Reading a nanobody interface, one side chain at a time

A glutamate sits on a helix of our target, its negative charge set among mostly hydrophobic neighbors. The target is a peptidase M1 alanyl aminopeptidase C-terminal domain-containing protein from Burkholderiales, possibly just one domain of it, and the binder is a nanobody. Nothing here is measured: structures and binding effects alike are computational predictions.

Target sequence: MAVAIEHPAFKMNNPNRVRSVIHAFCLNNPASFHQADGSGYAFCAESVLALDPINPQVAARLARGLDRWRHFAQPYQGHMLSALKQVAACETLSADVKEVVSKALAS

Starting nanobody: DVQLQASGGGSVQAGGSLRLSCVASQNIDDIGFMGWYRQVPGSQRERVALILLGIITYAGSVEGRFTISRDNAKNSIYLQMNNLKPEDSAVYYCRAFRGSLYWGQGTQVTVSS

Computed backbone of the complex, before any changes:
């Protein structure tokens, strides 16, 4: 029996499994992701910044969860924008993530 | 709703060590995001160390000196701080995400030259 069966799915050392869990929350769980206090967007931004040095393609896909920020009413729009700006401010940002957040901010 | 209790702060001389603890009010087996942040007066909280689904990251200023770990059986995460410097002086906060982001109360770390 694999050790993973006895542990919660959130104890992961494989970037693809980490991507799947974070992707499910940020992209497939809109009620929890879209919180009025911005907690879900802040979690997404922190996850992007943590994953970017390890797997820029995974981090970039996650950052796309913030692309549609202009389509949301306040306070959601403002919190999504703040999350994008937090990611964009990182000086060591990968080209993959930089492209996604730059396009989201420009559009 | 997750309540977090940070402890282990104190005063040490430069070069010294401290270990911070953060105890969660609930089982943390399913919490994939837990970490330590710090704040000096007049500044925003900055990330120090983060466990994200088994991936560990550190701020560049603490890499090689600080070690984050977790003990799910004790619902706790730890920050082992070695070779402390005066610029490490701050209030340290633990943070977790379970549907929402939660902050612990701070614990003061003071490093004198």
């Amino acid at each position: 029996m694999a050790v993973a069966i006895e542990h919660p799915a959130f104890k992961m050392n494989n970037p693809n499994r980490v991507r799947s869990v974070i992707h499910a929350f940020c992209l497939n769980n809109p009620a929890s992701f879209h919180q009025a206090d911005g907690s879900g967007y802040a979690f997404c931004a922190e996850s992007v910044l943590a994953l970017d040095p390890i797997n820029p393609q995974v981090a970039a896909r996650l950052a796309r969860g913030l692309d549609r920020w202009r389509h949301f009413a306040q306070p959601y729009q403002g919190h999504m924008l703040s999350a994008l700006k937090q990611v964009a401010a990182c000086e060591t940002l990968s080209a993959d993530v930089k492209e996604v957040v730059s396009k989201a901010l420009a559009s | 709703d997750v309540q977090l209790q940070a402890s282990g702060g104190g005063s040490v001389q430069a070069g010294g060590s401290l270990r911070l603890s953060c105890v969660a009010s609930q089982n943390i087996d399913d919490i994939g995001f837990m970490g330590w942040y710090r704040q000096v007066p007049g500044s925003q909280r900055e990330r120090v160390a983060l466990i994200l689904l088994g991936i560990i990251t550190y701020a560049g200023s603490v890499e090689g000196r600080f070690t984050i770990s977790r003990d799910n059986a004790k619902n706790s995460i730890y920050l082992q701080m070695n070779n402390l410097k005066p610029e490490d002086s701050a209030v340290y906060y633990c943070r977790a995400f379970r549907g929402s982001l939660y902050w612990g109360q701070g614990t003061q770390v003071t490093v004198s030259s």

Numbering runs sequentially along each chain and follows no antibody scheme. The glutamate is target Glu46. At the start, it forms salt bridges with binder Arg47 and Arg95 and a hydrogen bond with binder Tyr37. Nearby, binder Phe33, Leu52 and Phe97 rest against target Phe43. Each step makes its swaps in the working design, the best so far, and is judged against it.

Step 1 changes Leu53 to Ser in CDR2 and Arg95 to Phe in CDR3. The calculation strongly disfavors the pair. Leu53 covers target Val18, Val21 and Ile22, while Arg95 pairs with Glu46, and the variant cannot be placed reliably. Losing either the hydrophobic cover or the charge could be responsible.

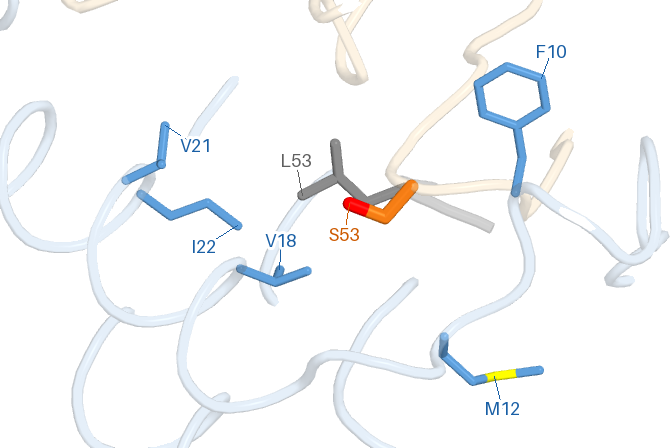
Leu53 to Ser near target Val18, Val21 and Ile22, with the old side chain gray, the new one orange and target residues blue. Here and below, any dashes link polar atoms that lie close in one sampled model; some don't hold up in repeat predictions, and the text doesn't count them.

Step 2 changes Ile31 to Phe in CDR1 and Ser100 to Thr in CDR3, and is strongly favored. Ile31 only grazes target Phe10, and Phe31 makes no lasting contact. Thr100 keeps serine's hydrogen bond to target Gln35 and adds one to Ser39, while binder Leu52 gains contact with Glu46. Threonine's methyl may help orient its hydroxyl, but the credit cannot yet be divided. Both swaps enter the working design.

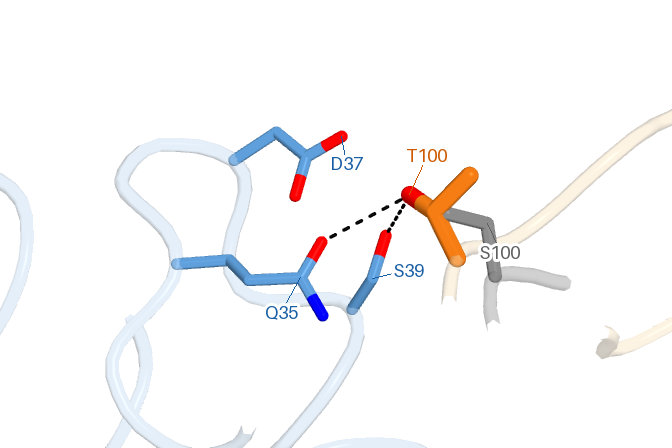
Ser100 to Thr beside target Gln35, Asp37 and Ser39.

Step 3, Leu50 to Glu in CDR2, is heavily disfavored by the calculation. The leucine lies against target Glu46, and with glutamate no dependable binding arrangement emerges. Repulsion between neighboring carboxylates is a plausible cause.

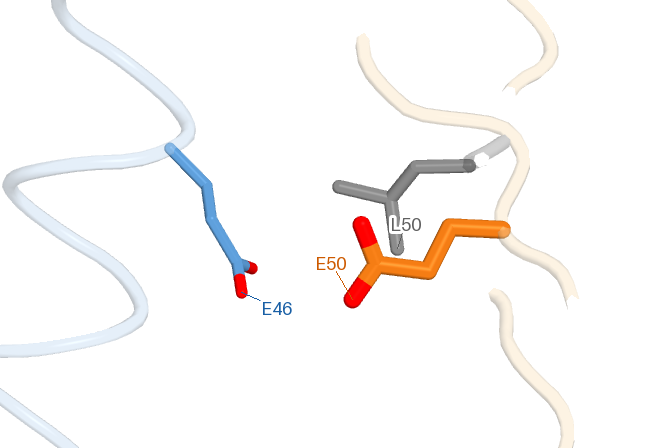
Leu50 to Glu beside target Glu46.

Step 4 changes Leu101 to Val in CDR3, which the calculation favors by a wide margin. Valine keeps the backbone hydrogen bond and packing with target Ser39 but gives up Ala42, and binder Ile55 loses touch with target Leu51. These contacts do not explain the gain, though a compact, beta-branched residue might steady the loop. Val101 is carried forward.

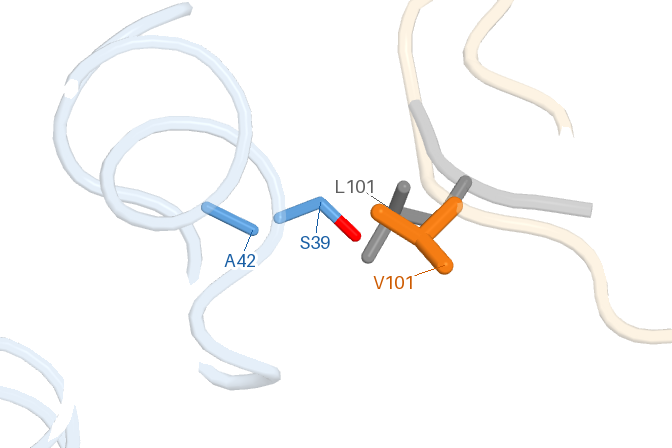
Leu101 to Val with target Ser39 and Ala42.

Step 5 combines Asp29 to Asn in CDR1 with Leu50 to Thr. This is strongly disfavored. Neither residue at 29 holds on to the target, while the shorter Thr50 scarcely reaches Glu46. Lost packing at 50 is the likelier cause, although the swaps are not separated.

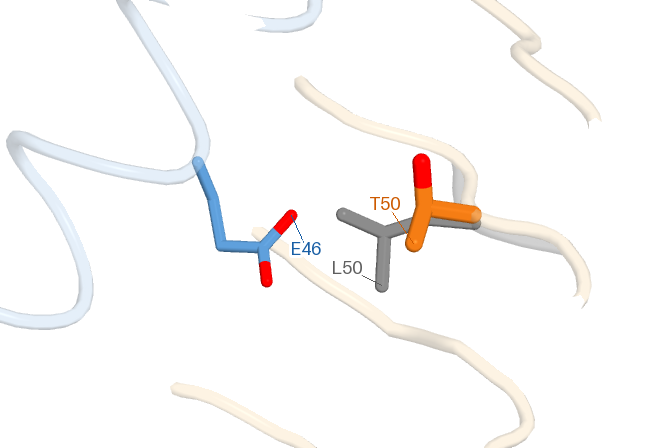
Leu50 to Thr near target Glu46.

In step 6, Arg95 to Ile is sharply disfavored. Isoleucine cannot replace the salt bridge to target Glu46, and the model finds no trustworthy placement for the binder. This lone swap suggests that the charge partner matters, and that losing it could suffice to explain step 1.

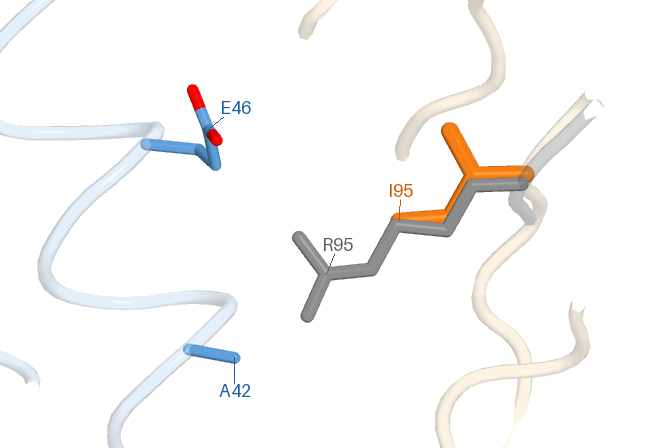
Arg95 to Ile, overlaid on the working design's pose, with target Ala42 and Glu46.

Step 7 changes Ile55 to Thr in CDR2, and the calculation disfavors it. Isoleucine nestles against target Ala50 and Ile54; threonine only brushes them, and the binder shifts. Both side chains are beta-branched, so the smaller size and added polarity probably account for the loss.

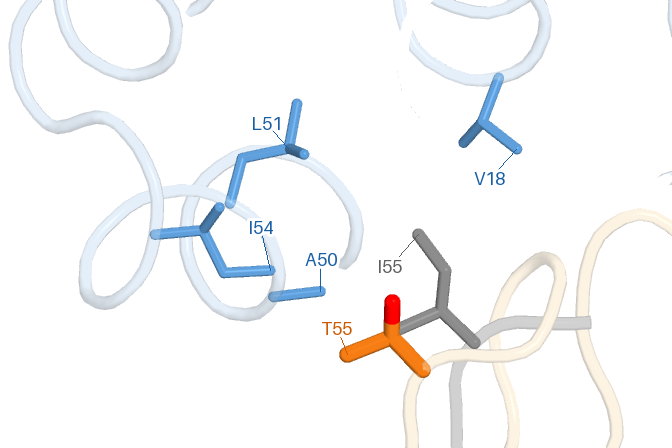
Ile55 to Thr near target Ala50 and Ile54.

Step 8, Asp30 to Trp in CDR1, is strongly disfavored. The aspartate has no persistent target partner, yet the variant's placement becomes uncertain. Contacts offer no explanation; the bulky ring may disturb the loop.

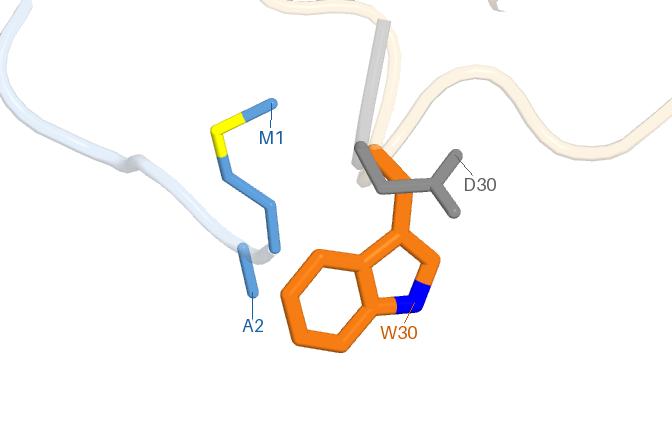
Asp30 to Trp, overlaid on the working design's pose, with target Met1 and Ala2.

Step 9 changes Ile55 to Leu, and the calculation is essentially indifferent. Leucine keeps contact with target Ala50 and Ile54 and also reaches Val3. Taken with step 7, this suggests that hydrophobic bulk matters here more than exact branching. The working design retains Ile55.

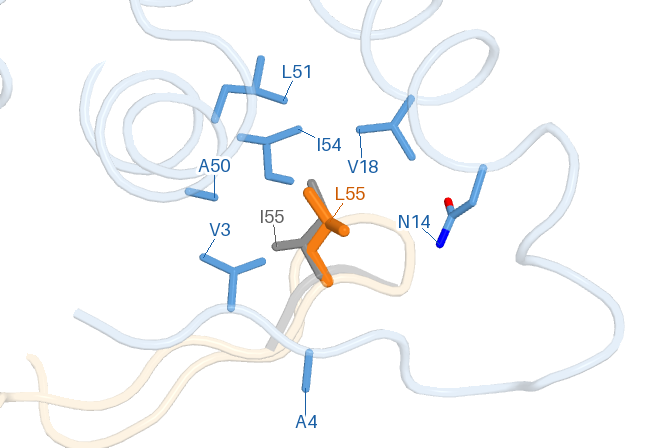
Ile55 to Leu with target Val3, Ala50 and Ile54.

Step 10 makes the CDR1 swap Phe33 to Ile, which is heavily disfavored. The ring lies against target Phe43 and Glu46, and without it no reliable complex is predicted. Isoleucine is hydrophobic too, but presumably cannot supply the same broad, flat surface.

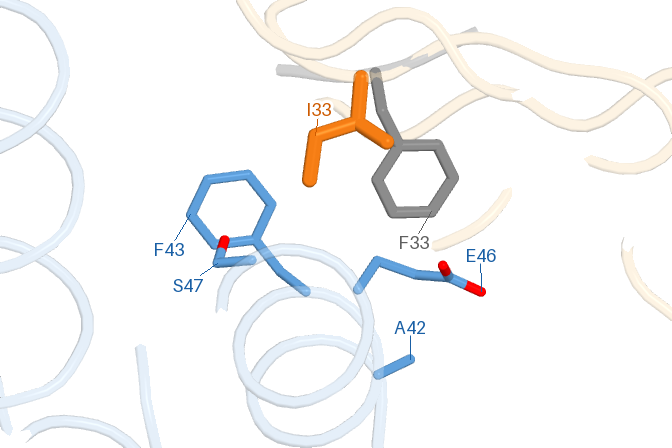
Phe33 to Ile, overlaid on the working design's pose, with target Phe43 and Glu46.

Step 11 pairs Ile51 to Tyr with Ile55 to Thr, both in CDR2. The calculation strongly disfavors them. Tyr51 loses isoleucine's contact with target Glu6, Thr55 just skims Ala50, and the binder moves. The penalty exceeds that of Thr55 alone, suggesting that tyrosine adds a cost.

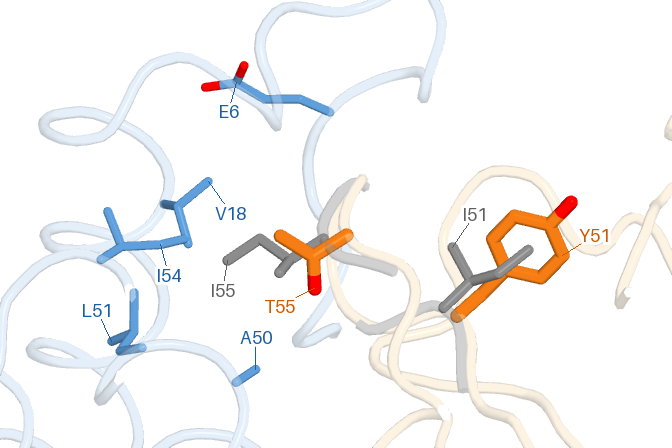
Ile51 to Tyr and Ile55 to Thr with target Glu6, Ala50 and Ile54.

In step 12, Ile51 to Val and Thr100 to Asp are together strongly disfavored. Val51 touches target Ile5 instead of Glu6. Thr100, which in the current model hydrogen-bonds to target Asp37 and Ser39, gives way to a negative charge close to Asp37. Repulsion is a reasonable inference, though valine may contribute.

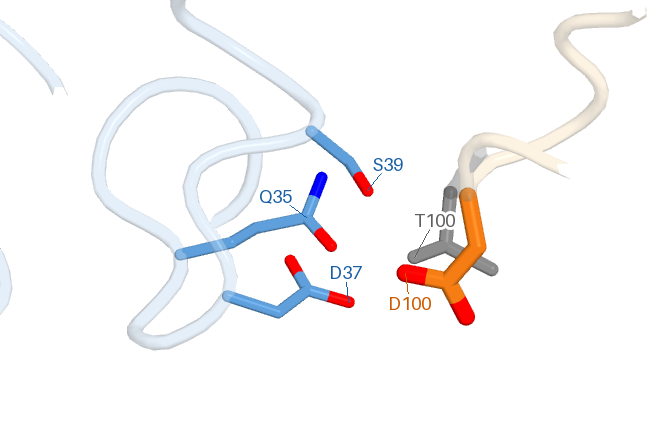
Thr100 to Asp beside target Gln35, Asp37 and Ser39.

Step 13 changes Leu52 to Ile in CDR2 and is disfavored by the calculation. Both isomers touch target Phe43, Glu46 and Ser47, so their partners do not explain the difference. Branching nearer the backbone may fit less comfortably here.

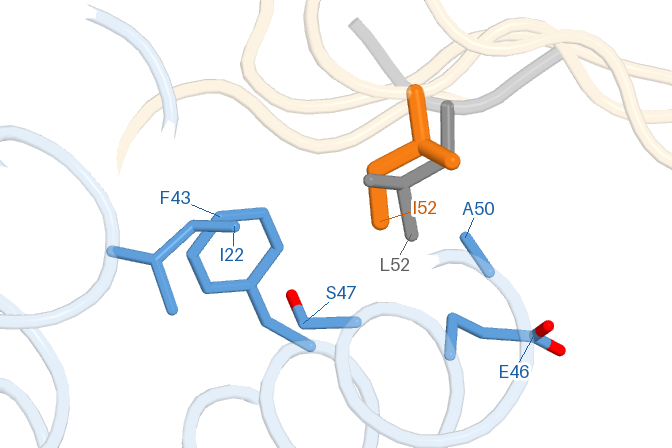
Leu52 to Ile with target Phe43, Glu46 and Ser47.

Step 14 joins Leu52 to Ile with Thr100 to Ser, and the calculation disfavors the combination. Ile52 again keeps leucine's partners, while Ser100 bonds to target Gln35 in place of Asp37 and Ser39. Since Ile52 alone is similarly disfavored, no clear cost can be assigned to serine.

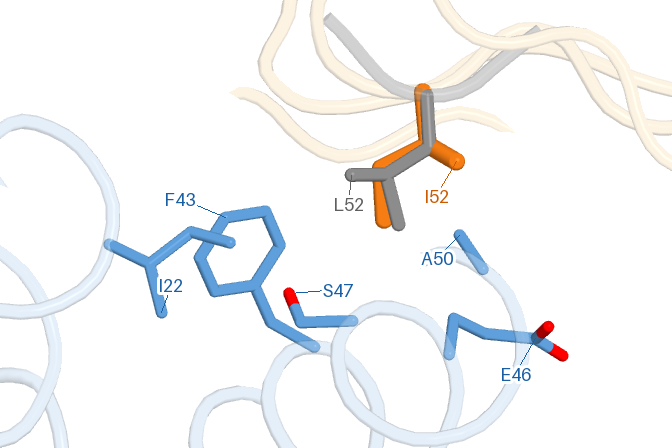
Leu52 to Ile near target Ile22, Phe43, Glu46 and Ser47.

Step 15, Leu50 to Gly with Leu53 to Ile, is disfavored by a large margin. Glycine loses the contact with target Glu46. Ile53 keeps Ile22 but trades Val18 and Val21 for Met12. Elsewhere, binder Tyr37 gains a hydrogen bond to target Gln86, Arg47 presses against Glu46, and Leu52 reaches Ile22. These additions apparently cannot offset the losses, and neither swap can be singled out.

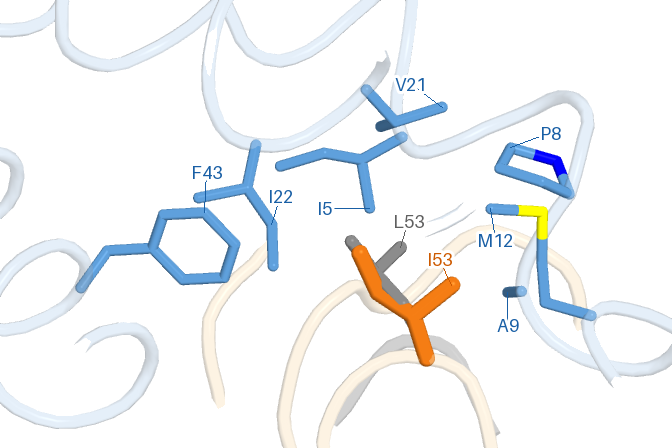
Leu53 to Ile with target Met12, Val21 and Ile22.

Step 16 changes Asp30 to Thr and Phe33 to Leu. The calculation strongly disfavors this variant and cannot settle on how it sits. Asp30 has no regular target partner to lose, whereas the ring against target Phe43 and Glu46 is gone. That echoes step 10, but step 8 warns that position 30 is also sensitive.

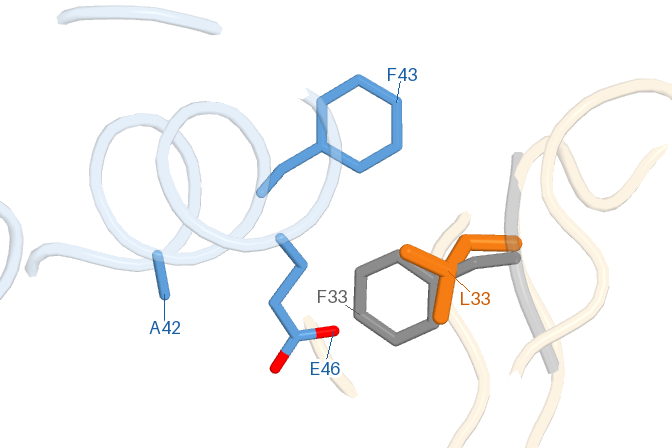
Phe33 to Leu near target Ala42, Phe43 and Glu46.

Step 17, Gly99 to Arg in CDR3, is neither favored nor disfavored. The hydrogen bond to target Gln35 uses the binder's backbone and survives, while the new side chain finds no partner. That probably explains why so large a swap matters so little. Gly99 stays.

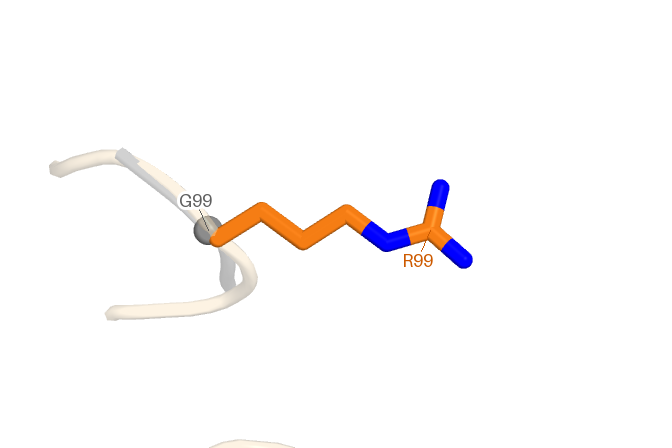
Gly99 to Arg, with no target residue close enough to be drawn.

Step 18 combines Gly32 to Ser in CDR1 with Ile56 to Phe in CDR2, and is strongly disfavored. Ser32 meets target Phe43, which glycine hardly reaches, and Phe56 touches Glu6 where isoleucine has no stable contact. Meanwhile, binder Thr100 loses its hydrogen bond to Asp37. The added bulk may unsettle the fit, though which swap is responsible remains open.

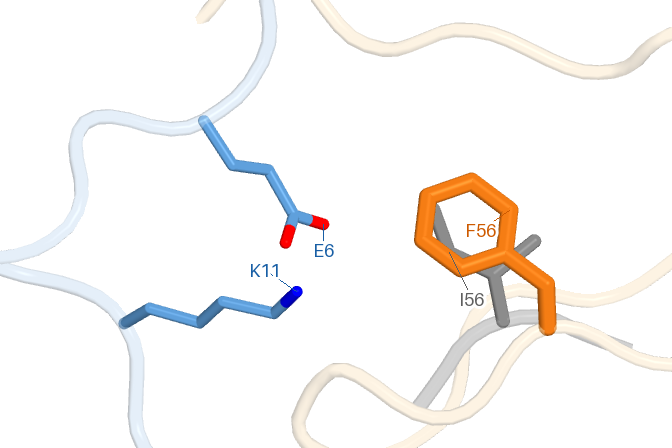
Ile56 to Phe near target Glu6 and Lys11.

The best design overall is the one from step 4, carrying Ile31 to Phe, Ser100 to Thr and Leu101 to Val. The calculation strongly favors it over the start and models its interface confidently.

Final nanobody: DVQLQASGGGSVQAGGSLRLSCVASQNIDDFGFMGWYRQVPGSQRERVALILLGIITYAGSVEGRFTISRDNAKNSIYLQMNNLKPEDSAVYYCRAFRGTVYWGQGTQVTVSS

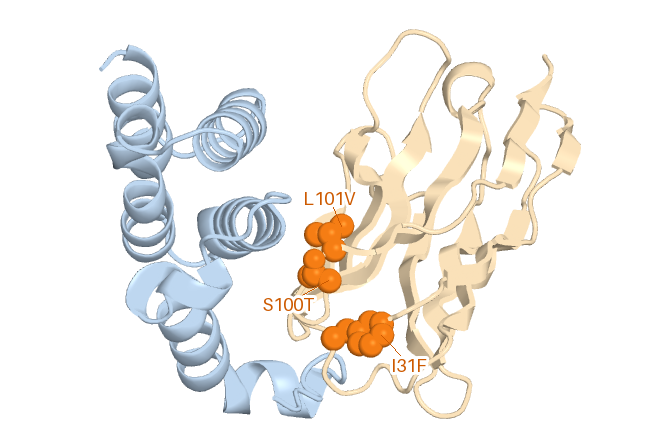
The final complex, with the target pale blue, the binder pale orange and the side chains changed from the start as orange spheres.

What does this target want? Around its Glu46, the predictions favor positive and hydrogen-bonding partners, with binder Arg95 directly tested and Arg47 and Tyr37 present in the model. Over the surrounding helical surface they favor shaped hydrophobic side chains: an aromatic ring at binder position 33, leucine at 50 and 52, and isoleucine or leucine at 55. Binder Leu53 and Phe97 extend this cover, though neither is tested alone. At the target's Gln35, Asp37 and Ser39, the favored CDR3 offers backbone hydrogen bonds, a small hydroxyl side chain at 100 and valine at 101.

The predictions argue against acidic side chains near target Glu46 or Asp37, against shrinking the hydrophobic residues at binder positions 33, 50 and 55, and against assuming that a position without contacts, such as binder Asp30, is free to change.